# Nanobody variants against a Rhizobium toxin

The target was the motility quorum-sensing regulator/GCU-specific mRNA interferase toxin from a Rhizobium species.

Target sequence (possibly one domain of the protein): MEKQRPTYDLEAIKLALGSVGTLAMTTSALRDALALGFDRGGIVETIAGMDRRMFYKSMTTFADHRVWQDVYHVPARGMVLYVKFQADVVTEFTVMAFKEK

Starting nanobody (numbered sequentially along the chain): DVQLQASGGGSVQAGGSLRLSCVASQNISSKIVMGWYRQVPGSQRERVALIGDGRTLYAGSVEGRFTISRDNAKNSIYLQMNNLKPEDSAVYYCRAGLSGSYWGQGTQVTVSS

Structure prediction before any mutation:
């Protein structure tokens, strides 16, 4: 399923992922970010500069249609990034993707 | 599934105080950001206050008057609302970083002049 409204409050995401010590990412998202030249500090800085106008879509996963992911198209360092977030009550906000669009 | 239940609303005169409570049905990690939102009929929900692991954020219109707090042992967050104004009248909702869009019923706050 897809919708054109965020599932998660971006300011809540930015609060949760606001430092290197609180940054949570999948292994693949971190690997992709590193390959683009973003260290953890650079990822945090990129997220801190996001705003709601960069929102692209919210979508469910095939594995569980109760789990929503919010996708942003984020201009950074001369490219446009595909950045995806997911959360659950028992888990924290997690960067699920951080790659070139 | 985790359920969030907001309570503590009511009617007060301007300048008064209220304390809202939000209880989760199970443990929520202190790393999960929780918050209070409010909605007046016909308007979008607006962020009032957020609390994370050692960090808080307030809407400018409530800063200095409202205080968000968290009691992890009770799976609860609170909103202490002081110096209430008629503009604070709304349905107040609490939320965690949940998948899906369930907001629960919220709790009505009515501030009369």
């Amino acid at each position: 399923m897809e919708k054109q409204r965020p599932t998660y409050d971006l300011e809540a995401i930015k609060l949760a992922l606001g430092s290197v010590g609180t940054l949570a990412m999948t292994t693949s998202a971190l690997r992709d970010a590193l390959a683009l030249g973003f260290d953890r500090g650079g990822i945090v800085e990129t997220i801190a500069g996001m705003d709601r106008r960069m929102f692209y879509k919210s979508m469910t996963t095939f594995a569980d249609h109760r789990v929503w992911q919010d996708v942003y198209h984020v201009p950074a360092r001369g490219m446009v990034l595909y950045v995806k977030f997911q959360a659950d009550v028992v888990t924290e906000f997690t960067v699920m993707a951080f790659k070139e669009k | 599934d985790v359920q969030l239940q907001a309570s503590g609303g009511g009617s007060v005169q301007a300048g008064g105080s209220l304390r809202l409570s939000c209880v989760a049905s199970q443990n929520i990690s202190s790393k999960i950001v929780m918050g209070w939102y409010r909605q007046v009929p016909g308007s979008q929900r607006e962020r009032v206050a957020l609390i994370g692991d050692g960090r808080t954020l307030y809407a400018g219109s409530v800063e200095g008057r409202f205080t968000i707090s968290r009691d992890n042992a009770k799976n609860s967050i609170y909103l202490q609302m002081n110096n209430l104004k008629p503009e604070d009248s709304a349905v107040y909702y609490c939320r965690a970083g949940l998948s899906g869009s369930y907001w629960g019923q919220g709790t009505q706050v009515t501030v009369s002049s």

All structures and outcomes described here were predicted by modelling, and none was checked by experiment.

## CDR3 and CDR2 side chains

S99K, in CDR3, was predicted to impair binding severely. The binder's Ser99 had only grazed target loop residues Tyr8, Ala87 and Asp88, and the lysine variant could not be placed reliably. A long, charged side chain may have been hard to accommodate there. The starting sequence remained the working design.

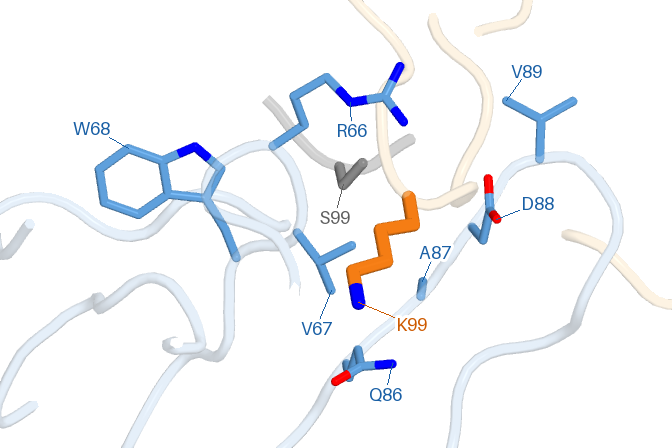
S99K laid onto the earlier pose near target Trp68, Ala87 and Asp88, with the old side chain gray, the new one orange and target residues blue. Dashes in these pictures mark polar contacts in a single prediction; some don't hold up in repeat predictions, and the text doesn't count them.

With L98R, one position earlier in CDR3, predicted affinity fell. The leucine had made slight contact with target Thr7, Tyr8 and Ala87, while arginine left the binding geometry uncertain. The added charge may have lacked a suitable partner, and the change was dropped.

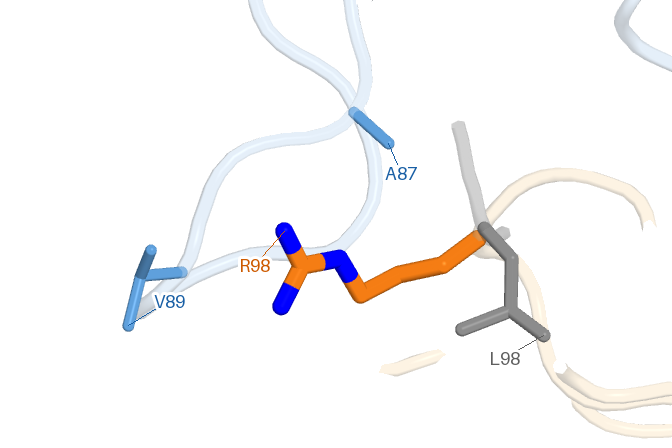
L98R beside target Ala87 and Val89.

R55M, in CDR2, caused a steep fall in predicted affinity. The binder's Arg55 had rested against helical Leu15 of the target and hydrogen-bonded to its backbone. No dependable complex emerged with methionine, which retains a long, flexible chain but cannot donate that bond. Nonpolar contact alone was probably insufficient, and arginine was kept.

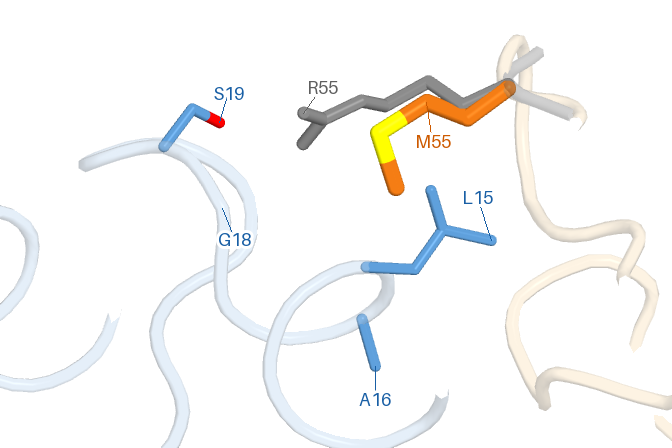
R55M superimposed on the earlier pose near target Leu15 and Ala16.

S99E was predicted to impair binding and was rejected. The serine's light contacts with target Tyr8, Ala87 and Asp88 gave way to an unresolved binding mode. Since both charges had now fared poorly, side-chain size or the cost of burying a charge seemed a likelier cause than its sign.

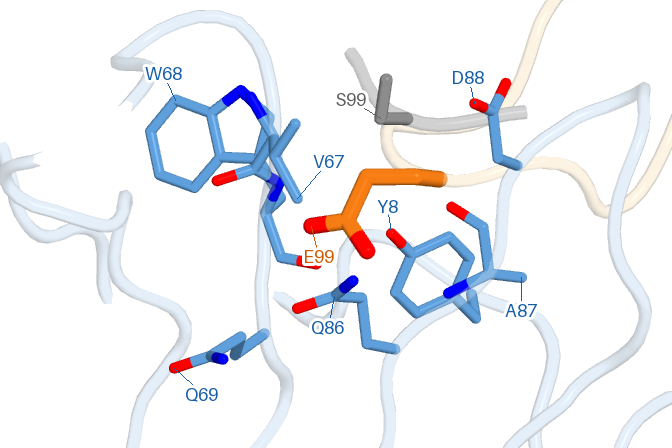
S99E laid onto the earlier pose near target Tyr8, Trp68 and Asp88.

## CDR1 and the neighbouring loops

With I32R/V33K/L98Y, predicted affinity fell sharply. In CDR1, Ile32 had lain against target loop residues Val89, Val90 and Thr91, and Val33 against helical Ala12, Leu15 and Ala16; the binder's Leu98 had been only lightly engaged. The variant had no trustworthy placement. Two new charges on largely nonpolar surfaces were a plausible cause, although no single change could be blamed. None was retained.

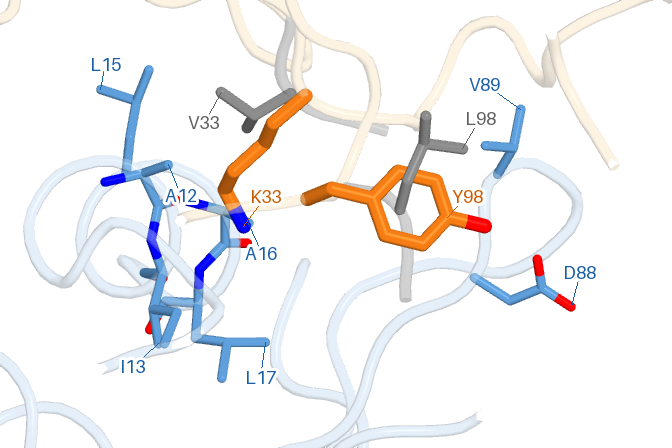
V33K and L98Y overlaid on the earlier pose, with target Ala12, Leu15, Ala16 and Val89.

I51A, in CDR2, was predicted to impair binding. The isoleucine had merely brushed target Leu15, yet the alanine variant could not be positioned with confidence. So slight a contact did not explain the result; the larger side chain may have supported the nanobody's own structure. It was left in place.

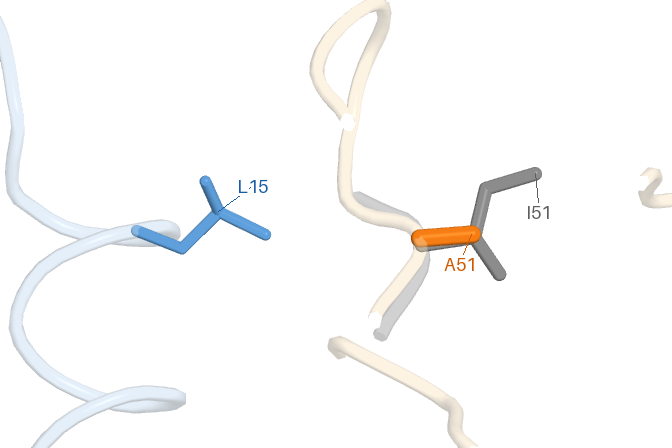
I51A near target Leu15.

S99I also lowered predicted affinity. This replaced the serine beside target Tyr8, Ala87 and Asp88 with a branched hydrocarbon, and the complex became uncertain. Charge therefore could not account for every loss at this position, and the variant was discarded.

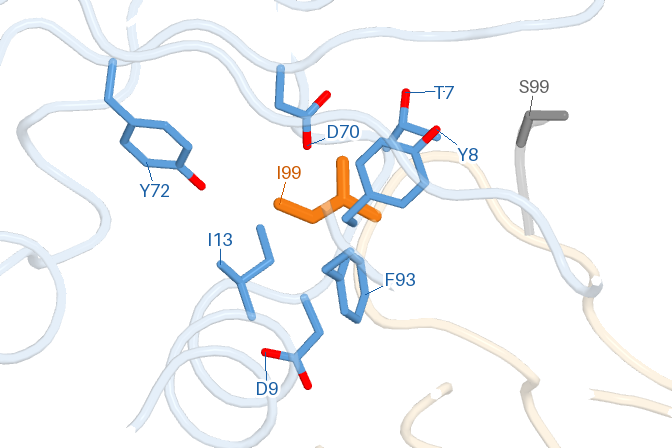
S99I placed on the earlier pose near target Tyr8, Asp9 and Phe93.

S99V was likewise predicted to impair binding. Valine is smaller than isoleucine, but it too gave no reliable contacts to replace those of serine. All four replacements were larger than serine and lacked its hydroxyl, suggesting a preference for a small polar residue. The binder kept Ser99.

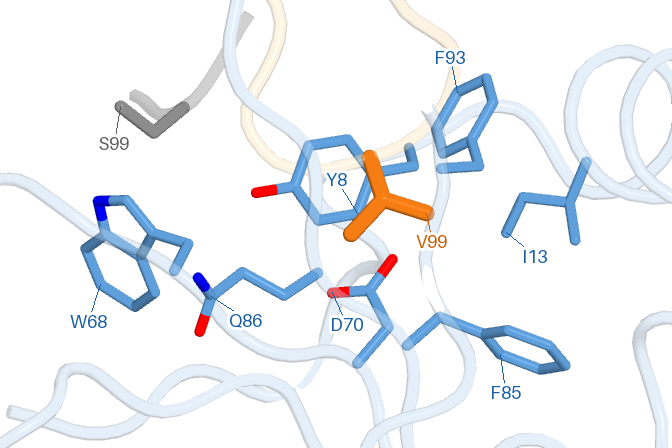
S99V placed on the earlier pose near target Tyr8, Trp68 and Phe93.

R55I was predicted to impair binding greatly. Isoleucine could in principle have covered target Leu15, but could not reproduce arginine's hydrogen bond to its backbone, and no credible arrangement was found. As with methionine, the loss suggested that arginine's polar end mattered. The working design was unchanged.

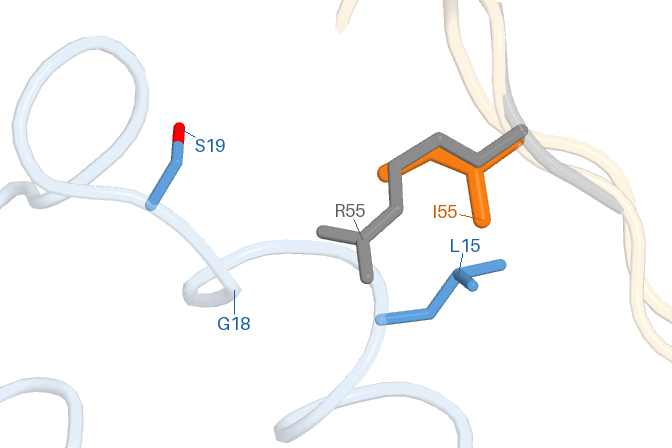
R55I superimposed on the earlier pose near target Leu15, Gly18 and Ser19.

## The target's Val89 loop and Leu15 helix

L98G was predicted to improve binding. Where leucine had grazed target Thr7, Tyr8 and Ala87, glycine formed a backbone-to-backbone hydrogen bond with target Val89. Its flexibility may have let CDR3 approach that loop differently. The gain came despite the loss of contacts between binder Ile28 and target Val89 and between binder Arg95 and the backbone of target Thr7. This variant became the working design.

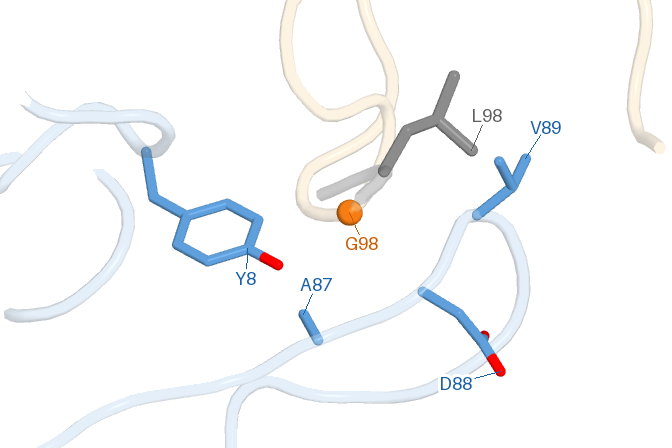
L98G with target Tyr8, Ala87, Asp88 and Val89.

With I32H/G52V/G100N, which altered all three CDRs, predicted affinity fell. The isoleucine had contacted target Val90 and Thr91; histidine kept both, reached Glu92 and hydrogen-bonded to the backbones of Thr91 and Glu92. Binder Val52 rested on target Leu15, which glycine had only skimmed, while binder Asn100 remained marginal at target Thr7.

Elsewhere, binder Val33 exchanged target Leu15 for Phe93, and binder Leu50 exchanged target Glu11 for Leu15. The bond from binder Gly98 to target Val89 disappeared, which may have outweighed the additions. The combination was not carried forward.

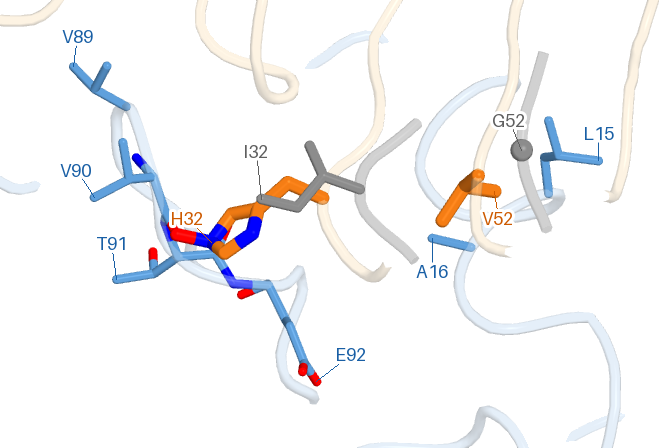
I32H and G52V with target Leu15, Val90, Thr91 and Glu92.

I32H alone produced a large fall in predicted affinity and was rejected. Isoleucine's contacts with target Val90 and Thr91 had no dependable replacement, because the variant's orientation was uncertain. The hydrogen bonds histidine had made in the preceding variant apparently relied on the accompanying changes.

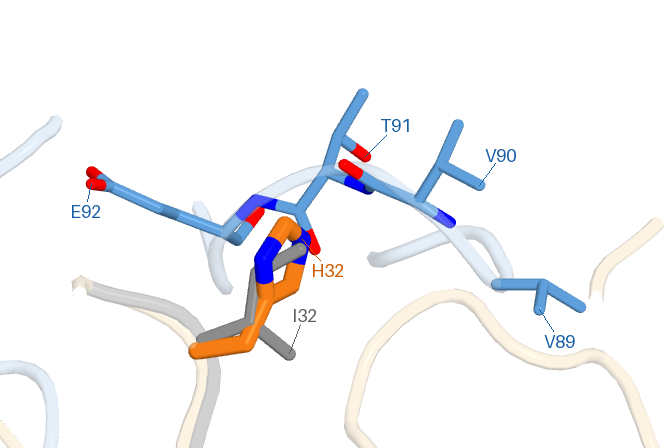
I32H laid onto the earlier pose beside target Val89, Val90, Thr91 and Glu92.

G52T/R55W/G100L was predicted to impair binding severely. In the working design, Arg55 had lain against target Leu15, while Gly52 and Gly100 had made faint contact with target Leu15 and Thr7, respectively. The variant yielded no well-defined complex. Losing arginine fitted the earlier results at that position, but enlarging either glycine could also have contributed. All three changes were dropped.

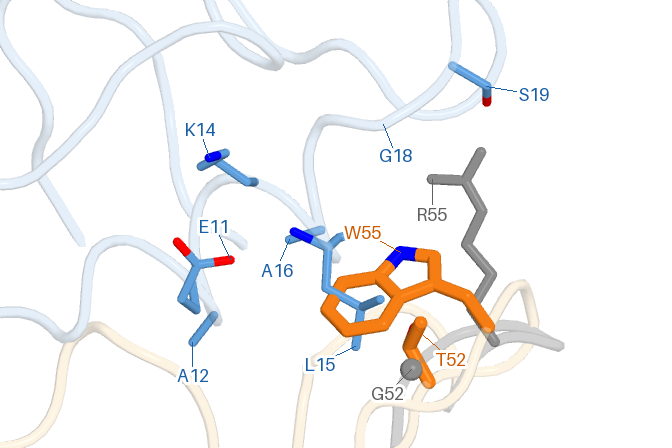
R55W and G52T overlaid on the earlier pose near target Glu11, Leu15 and Ala16.

I32H/G98V/G100N was predicted to impair binding. At binder position 32, contacts with target Val90 and Thr91 gave way to a hydrogen bond to the Val89 backbone and contact with Glu92. Binder Val98 lost glycine's backbone bond and only skimmed target Ala87, Asp88 and Val89. Binder Asn100 grazed target Arg66 instead of Thr7, and binder Val2 lost target Val89. A looser hold on the Val89 loop may have been responsible, and the working design stood.

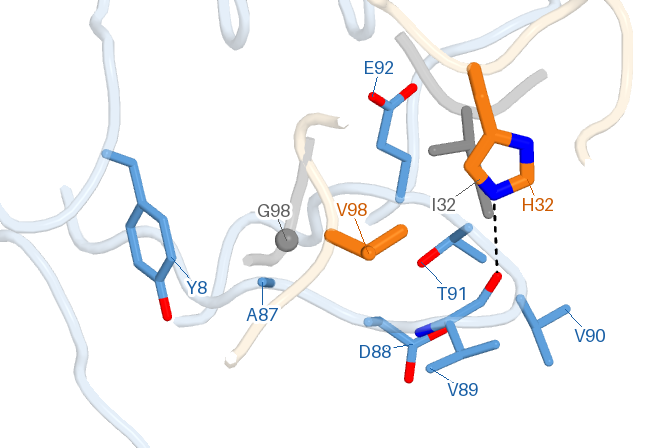
G98V and I32H along target Ala87, Asp88, Val89 and Glu92.

## The surface around target Ala12 and Phe93

V33F brought a steep fall in predicted affinity. This CDR1 valine had fitted against target Ala12, Leu15 and Ala16, whereas the phenylalanine variant could not be placed convincingly. Both side chains are nonpolar, so the ring was probably too bulky for such a close approach to the helix. Valine was retained.

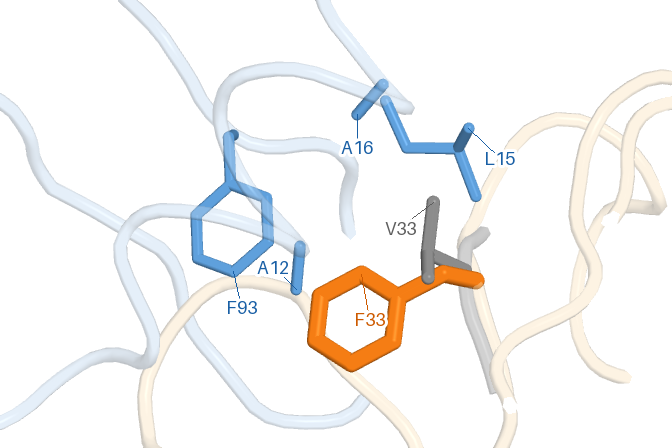
V33F superimposed on the earlier pose among target Ala12, Leu15, Ala16 and Phe93.

I32H/G52V/G97Q was predicted to improve binding greatly. In CDR3, Gly97 had only brushed target Tyr8 and Phe93; glutamine lay against Ala12 and Phe93 and hydrogen-bonded to the Asp9 backbone. Binder His32 traded isoleucine's contacts with target Val90 and Thr91 for a bond to the Thr91 backbone, and binder Val52 made fuller contact with target Leu15 than glycine had. Binder Val33 shifted from target Leu15 to Phe93, while binder Arg55 gained a bond to the backbone of target Ala16 and contact with Thr22.

Glutamine plausibly filled unused space while satisfying a backbone polar group. However, the earlier variant containing I32H/G52V had also carried G100N, so the comparison did not isolate G97Q. All three changes entered the working design.

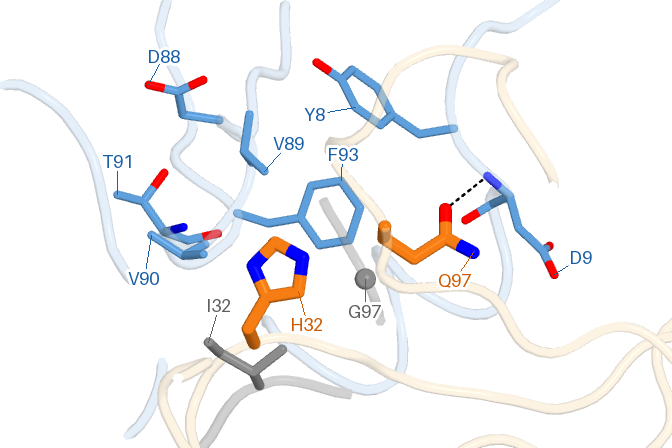
I32H and G97Q with target Asp9, Val90, Thr91 and Phe93.

With G98L, which restored the original leucine, predicted affinity rose sharply. Glycine had by now been making only slight contact with target Tyr8, Ala87, Asp88 and Val89, whereas leucine settled against the latter three. Binder Ser99 gained a backbone-to-backbone hydrogen bond with target Ala87, although binder Val2 lost target Val89. The preceding three changes had probably repositioned the interface so that a formerly underused side chain could fit the loop. The change was carried forward.

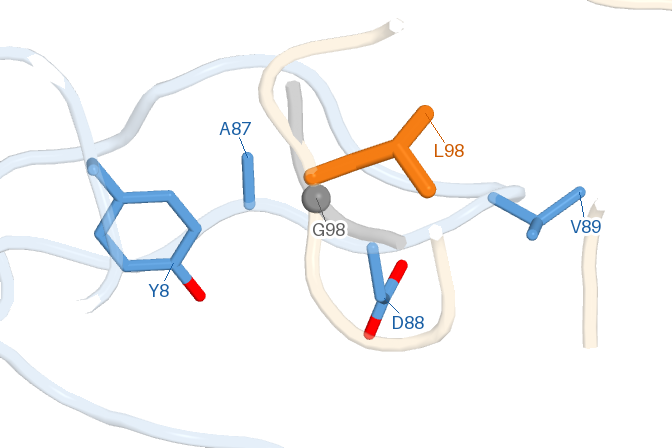
G98L with target Tyr8, Ala87, Asp88 and Val89.

V33W was predicted to impair binding severely. The valine had sat against target Ala12 and Phe93, and tryptophan left the complex poorly determined. Together with the phenylalanine result, this suggested little room for an aromatic ring in either background. The change was rejected.

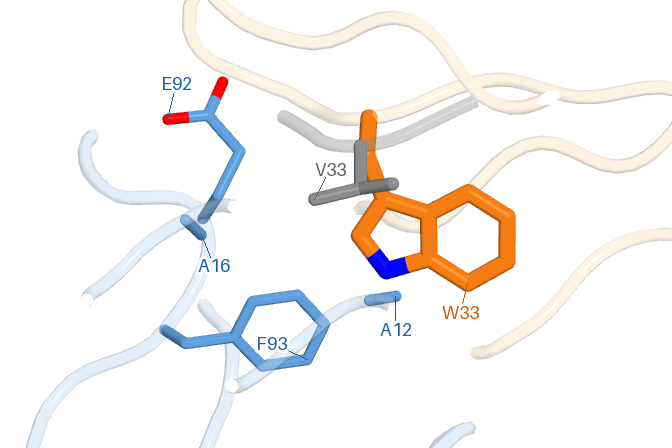
V33W near target Ala12, Ala16, Glu92 and Phe93.

## The interface as a whole

The best design overall differed from the start by I32H/G52V/G97Q, with Leu98 restored. Its predicted affinity was far higher than that of the starting nanobody, and its interface was modelled with confidence.

Final sequence: DVQLQASGGGSVQAGGSLRLSCVASQNISSKHVMGWYRQVPGSQRERVALIVDGRTLYAGSVEGRFTISRDNAKNSIYLQMNNLKPEDSAVYYCRAQLSGSYWGQGTQVTVSS

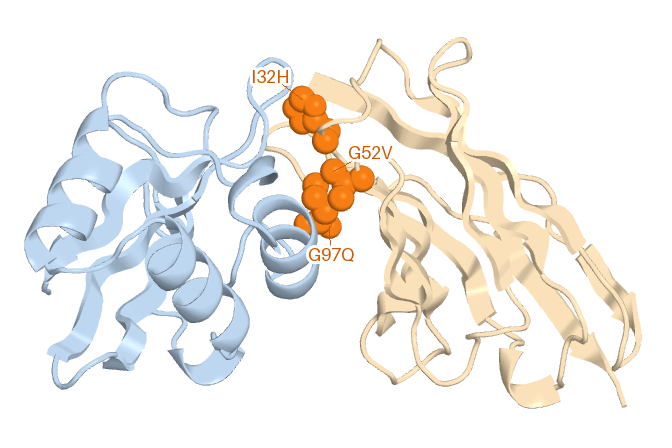
The whole final complex, with the target pale blue, the binder pale orange and side chains that differ from the start as orange spheres.

On the target's helix, the predictions favored compact nonpolar contact bordered by hydrogen bonds. Binder Val33 met target Ala12 and nearby Phe93, while binder Leu50, Val52 and Leu57 covered target Leu15. Binder Arg55 bonded to the backbones of target Leu15 and Ala16. Target Asp9 was held by a hydrogen bond from framework Tyr37 and a salt bridge from framework Arg47, neither of which was varied. Binder Gln97 bonded to the Asp9 backbone and also lay against target Ala12 and Phe93.

Along the target's loops, the predictions favored backbone hydrogen bonds alongside a well-seated leucine. Binder His32 bonded to the backbones of target Asp88 and Thr91 and, with binder Lys31, contacted target Glu92. Binder Leu98 covered target Ala87, Asp88 and Val89. Binder Ser99 touched target Val67 and hydrogen-bonded to Tyr8 and the backbones of Trp68 and Ala87.

The predictions argued against aromatic bulk at binder position 33, nonpolar replacements for Arg55, larger or charged residues at 99, arginine at 98 and alanine at 51. They favored His32 only together with Val52 and Gln97, and preferred leucine to glycine at 98 only once that set was present.